Changing a minibinder against a YdhG-like protein

A tryptophan on a loop marks this site on the YdhG-like domain-containing protein from Actinomycetes. The site spans strands, loops and part of a helix, and the starting design is a helical minibinder of 65 residues.

Target: MTIKTLDEHLETIPNADNRARMVDVLDWVSCKFPELEPRIAWNQPMSTHHGTYIIGFSAASKHMAMAPERATMIRFEQIMRERGTDFGKMFARQPWNKPFDYELLDTFIQHQLAEKQDISPFWRPQS

Starting binder: QSAMEKLVRFLRESGAKDGFTAMEKLDEAIKNGRMIVTDKELDEIIHMMQTLGPEELFAEALRRQ

Every structure and outcome here comes from computed predictions of the interface, not from measurement. Changes are always to binder residues, and each trial starts from the best design so far, the incumbent.

Trial 1. Binder Asp27 lies against the target's Gly88–Phe91 loop, hydrogen-bonds to its backbone and forms a salt bridge with Arg93, while binder Asp43 makes a backbone hydrogen bond with target Gln126. What does Asp27→Leu/Asp43→Pro do?

Result: It is predicted to be strongly deleterious, and the binder cannot be placed reliably. Leucine cannot make aspartate's polar bonds, and proline may disturb the helix, so either could be responsible.

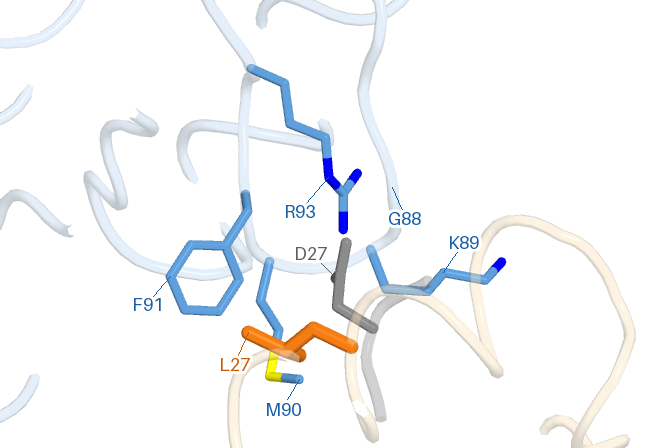
Asp27→Leu overlaid on the earlier pose, with the old side chain gray, the new orange, and target Gly88–Phe91 and Arg93 blue. In every panel, a dashed line is a polar contact in that particular model; the description keeps to bonds found in a majority of the models.

Trial 2. Gln50 rests on target Trp123. How does Gln50→His compare?

Result: The change is predicted to be neutral and is not kept. Histidine meets the same tryptophan, apparently an even exchange.

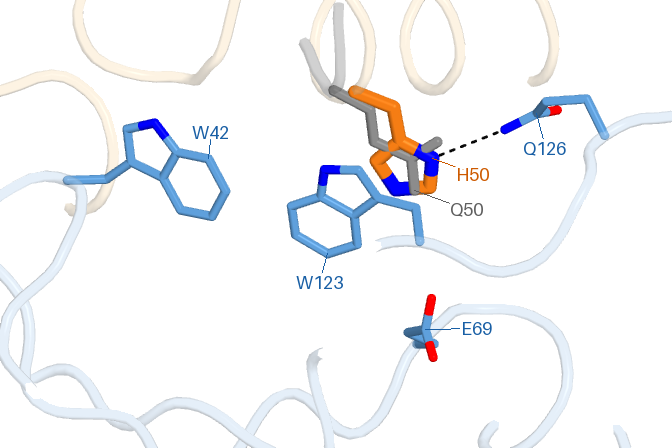
Gln50→His beside target Trp42 and Trp123.

Trial 3. Ile30, His47 and Gln50 touch target Lys89, Gln126 and Trp123, respectively. What follows from Ile30→Ser/His47→Arg/Gln50→Val?

Result: The variant is inferior by the score. Valine still meets Trp123, but serine loses Lys89 and arginine only grazes Gln126. Thinner packing is a plausible cause.

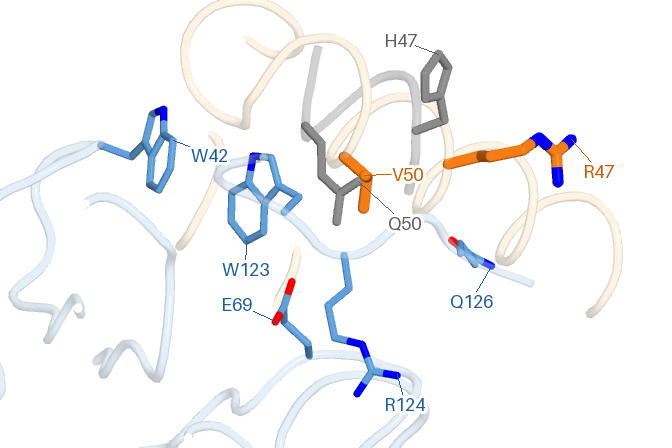
Gln50→Val/His47→Arg near target Trp123 and Gln126.

Trial 4. Ile30 leans on target Lys89, while Glu28 and Glu55 skim target Arg93 and Asn43. How does Glu28→Asp/Ile30→Leu/Glu55→Leu fare?

Result: It is predicted to be deleterious. Asp28 stays marginal, Leu55 makes no lasting contact, and Leu30 scarcely reaches Lys89. Isoleucine may fit that lysine's hydrocarbon stem better than leucine or serine, though neither trial isolates it.

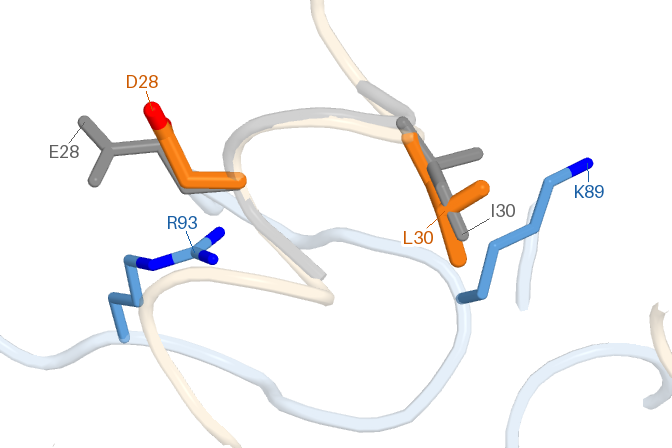
Ile30→Leu/Glu28→Asp with target Lys89 and Arg93.

Trial 5. Asp27 bonds to the target loop, Leu42 touches target Lys89, and Gln50 meets target Trp123. What comes of Asp27→Pro/Leu42→Glu/Gln50→Asn?

Result: The score rates it far inferior, and no dependable pose emerges. Proline removes the carboxylate and may bend helix 2, but the other changes could contribute.

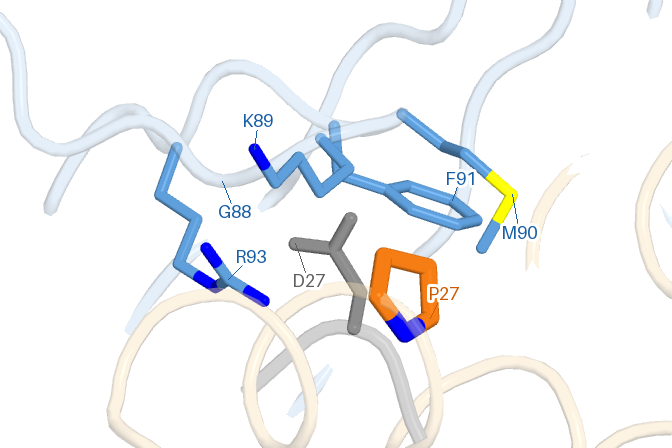
Asp27→Pro overlaid on the earlier pose, by target Gly88–Phe91 and Arg93.

Trial 6. Leu42 contacts target Lys89, and Pro54 contacts target Trp42. What is the effect of Leu42→Phe/Pro54→Phe?

Result: The pair is predicted to be neutral. Phe42 adds target Arg70 and Met90, but binder Ile46 loses Arg70 and Phe54 leaves the tryptophan. Gains and losses may cancel.

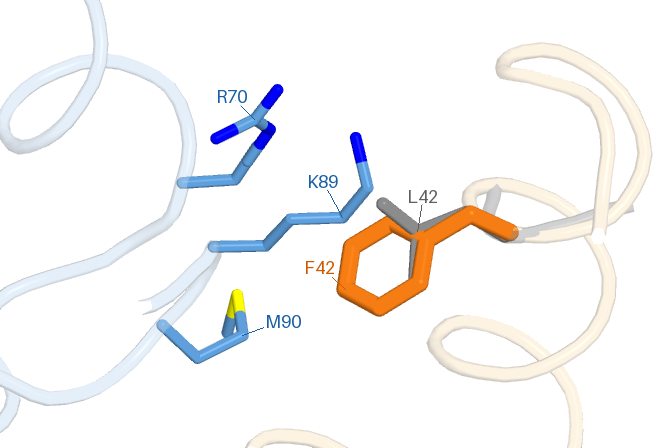
Leu42→Phe among target Arg70, Lys89 and Met90.

Trial 7. Asp39 has no consistent target partner. Does Asp39→Glu matter?

Result: The score is essentially unchanged. The longer acid forms salt bridges with target Arg70 and Lys89, which perhaps only repay the cost of shedding water.

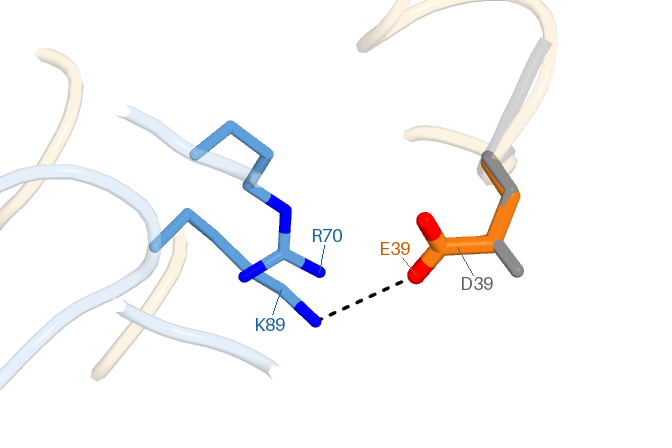
Asp39→Glu with target Arg70 and Lys89.

Trial 8. Leu26 makes no sustained contact with the target. What about Leu26→Phe?

Result: It is predicted to be neutral, so the starting design remains the incumbent. Binder Met49 now touches target Trp42, but the new ring finds no target partner, which may explain the tie.

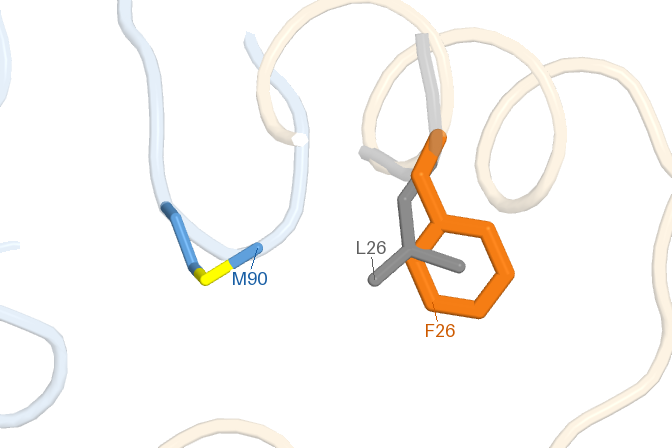
Leu26→Phe near target Met90.

Trial 9. Phe20 sits among target Trp42, Gln44, Ser58 and Phe91. How does Phe20→Trp perform?

Result: This change is predicted to be strongly beneficial and enters the incumbent. Trp20 keeps Trp42, Gln44 and Phe91, reaches target Tyr53 and Ala67, and hydrogen-bonds to Ser58. The larger ring probably fills this partly aromatic pocket better while offering an NH donor that phenylalanine lacks. The gain comes despite binder Glu24 losing its bonds to target His63 and Arg93.

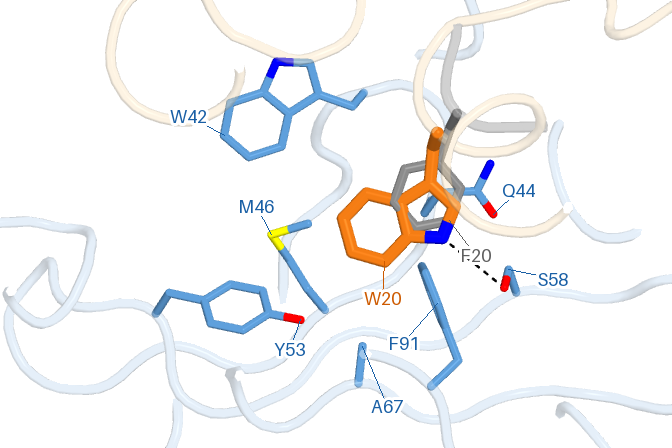
Phe20→Trp among target Trp42, Gln44, Tyr53, Ser58, Ala67 and Phe91.

Trial 10. Glu24 bonds to target Ser58 and touches Phe91, Gln50 meets target Trp123 and Gln126, and Pro54 rests on target Trp42. What does Glu24→Met/Gln50→His/Pro54→Val yield?

Result: Superior by the score, it becomes the incumbent. Met24 lies against target Ala65 and Phe91, His50 touches both tryptophans, and Val54 has no steady partner. Methionine may suit this nonpolar patch better than an acid that has lost its salt bridge, but the credit cannot be divided.

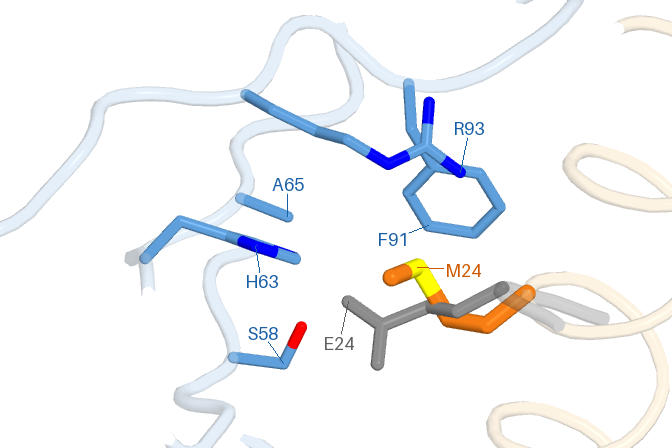
Glu24→Met beside target Ser58, Ala65 and Phe91.

Trial 11. Asp43 brushes target Arg70 and Gln126. Where does Asp43→Glu rank?

Result: It is about level with the incumbent and is dropped. Glutamate only skims target Gln126 and Ser127, probably too lightly to matter.

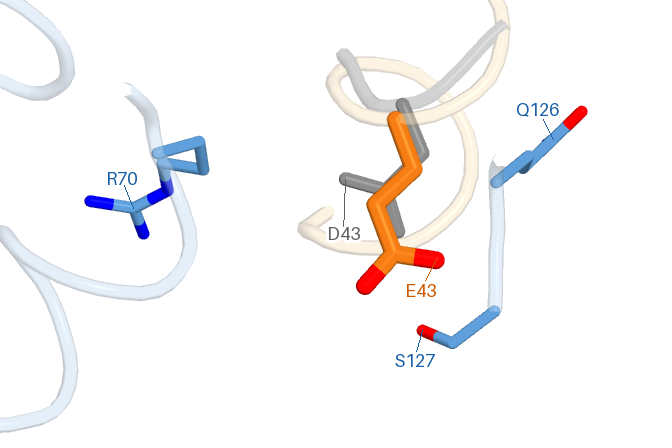
Asp43→Glu near target Arg70, Gln126 and Ser127.

Trial 12. Lys31 forms a salt bridge with target Asp86 and touches Phe87, while His50 contacts target Trp42 and Trp123. What happens with Lys31→Leu/His50→Phe?

Result: The pair is predicted to be strongly deleterious. Phe50 retains both tryptophans, whereas Leu31 cannot pair with Asp86, making the lost charge the likelier cause.

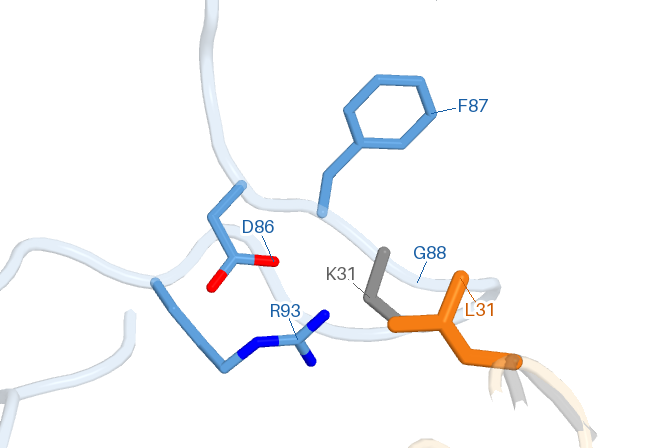
Lys31→Leu with target Asp86, Phe87 and Arg93.

Trial 13. Gly19 grazes target Trp42, while Asn32 and Leu57 lack regular target contacts. How does Gly19→Pro/Asn32→Glu/Leu57→Ile compare?

Result: The set is predicted to be neutral and is not kept. Pro19 settles against Trp42 and binder Trp20 gains target Phe57, while Glu32 and Ile57 remain unengaged. The extra packing seems to count for little.

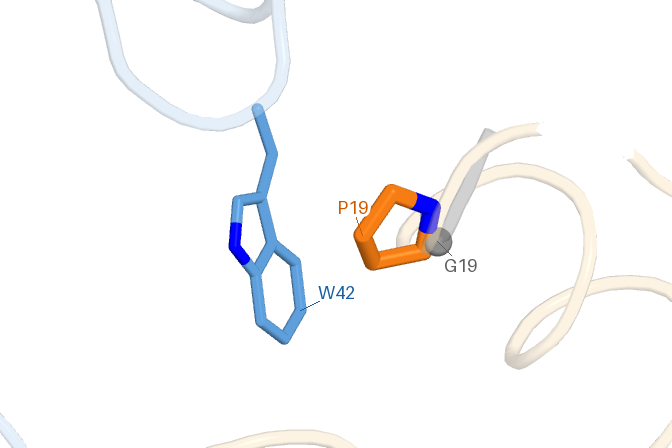
Gly19→Pro beside target Trp42.

Trial 14. Asp27 bonds to the target loop and Arg93, Lys31 pairs with target Asp86, and His50 meets both target tryptophans. What does Asp27→Glu/Lys31→Met/His50→Arg do?

Result: It is far inferior by the score. Glu27 still bonds to the loop and Arg93, and Arg50 pairs with target Glu69, but Met31 loses Asp86 and binder Ile30 loses Lys89. The missing Asp86 bridge is again suspect, and the longer acid may also shift the helix.

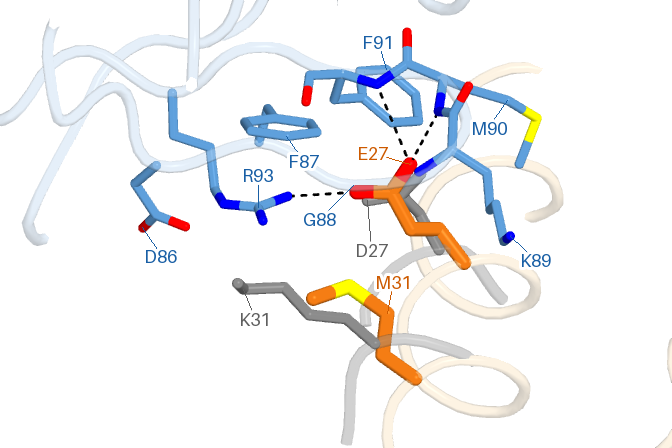
Asp27→Glu/Lys31→Met along target Asp86–Phe91 and Arg93.

Trial 15. Glu28 hardly reaches target Arg93, and Ile45 has no stable target contact. What follows from Glu28→Asp/Ile45→Met?

Result: The prediction is neutral, and the incumbent stands. Met45 stays unengaged, while Asp28 gains a salt bridge to Arg93, perhaps redundant because binder Asp27 already supplies one.

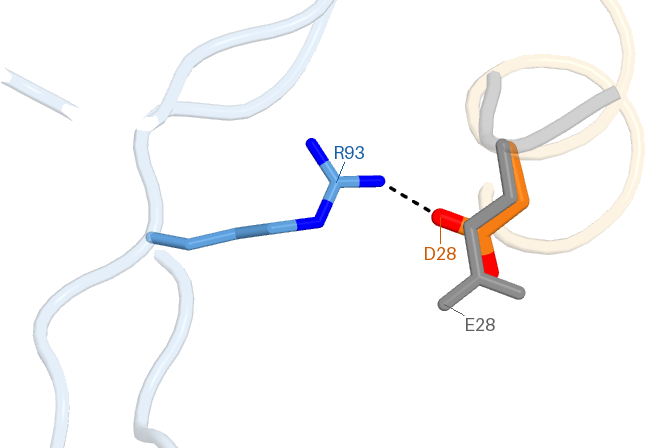
Glu28→Asp with target Arg93.

Trial 16. Asp18 skims target Asn43, Met23 rests on target Met90 and Phe91, and Asp27 bonds to that loop and Arg93. How does Asp18→Thr/Met23→Ile/Asp27→Asn fare?

Result: It is predicted to be strongly deleterious, leaving the binder's placement uncertain. Asparagine keeps aspartate's size, which suggests that charge matters, although branched Ile23 or Thr18 could also interfere.

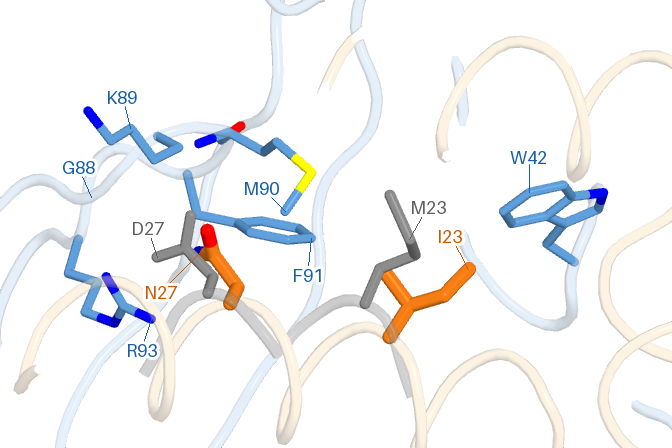
Asp27→Asn/Met23→Ile overlaid on the earlier pose, near target Trp42, Gly88–Phe91 and Arg93.

Trial 17. Asp39 now forms a salt bridge with target Arg70, while Leu57 has no lasting target contact. What comes of Asp39→Glu/Leu57→Ile?

Result: The pair is predicted to be beneficial and is carried forward. Glu39 keeps the bridge and Ile57 remains unengaged. Elsewhere, binder Asp18 bonds to target Asn43 and Trp20 regains target Tyr53, while some other packing is lost. Each change appears earlier in a neutral trial, and the contacts do not clearly explain this gain.

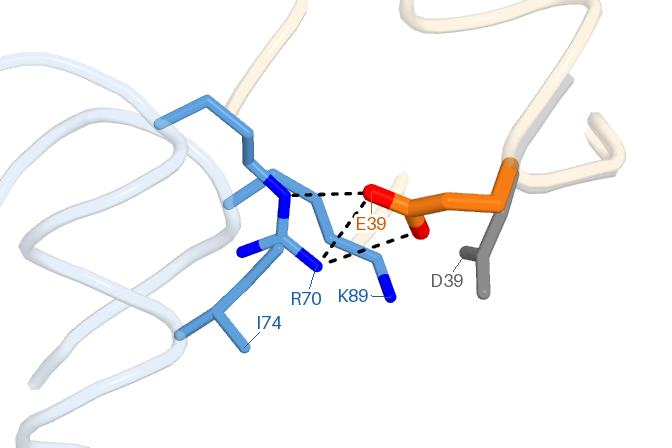
Asp39→Glu near target Arg70, Ile74 and Lys89.

Trial 18. Asp27 bonds to the target loop and Arg93, Asp43 touches target Gln126 and bonds to Ser127, and Glu44 brushes Gln126. What is the effect of Asp27→Trp/Asp43→His/Glu44→His?

Result: By the score it is far inferior, with no trustworthy pose. Tryptophan probably crowds the loop and cannot replace the carboxylate's bonds, though two other acids disappear with it.

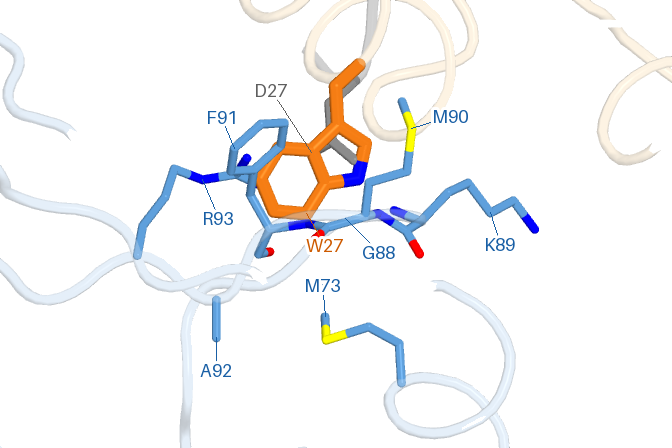
Asp27→Trp overlaid on the earlier pose, by target Met73 and Gly88–Arg93.

The best design comes from trial 17 and is far superior to the start by the score. It carries Phe20→Trp/Glu24→Met/Asp39→Glu/Gln50→His/Pro54→Val/Leu57→Ile, and its interface is predicted with confidence.

Final binder: QSAMEKLVRFLRESGAKDGWTAMMKLDEAIKNGRMIVTEKELDEIIHMMHTLGVEEIFAEALRRQ

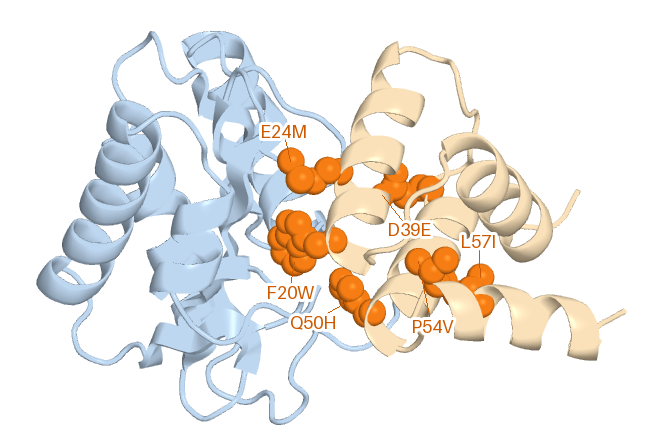
The final complex, with the target pale blue, the binder pale orange and the changed side chains as orange spheres.

The predictions favor a binder anchored through helix 2. Tryptophan at position 20 has the clearest support, sitting among target Trp42, Tyr53 and Phe91 and bonding to Ser58. They also favor a short acid at 27, for the target's Lys89–Phe91 backbone and Arg93, and lysine at 31, for target Asp86. Methionines at 23 and 24 cover target Phe91, and isoleucine at 30 meets Lys89. On helix 3, the favored design offers glutamate at 39 to target Arg70, nonpolar side chains at 42 and 46, and histidine at 50 to target Trp123.

The predictions argue against replacing binder Asp27, Ile30 or Lys31. Every variant that does so is inferior, although each carries other changes too. Extra salt bridges or bulk at the margins bring no dependable predicted gain.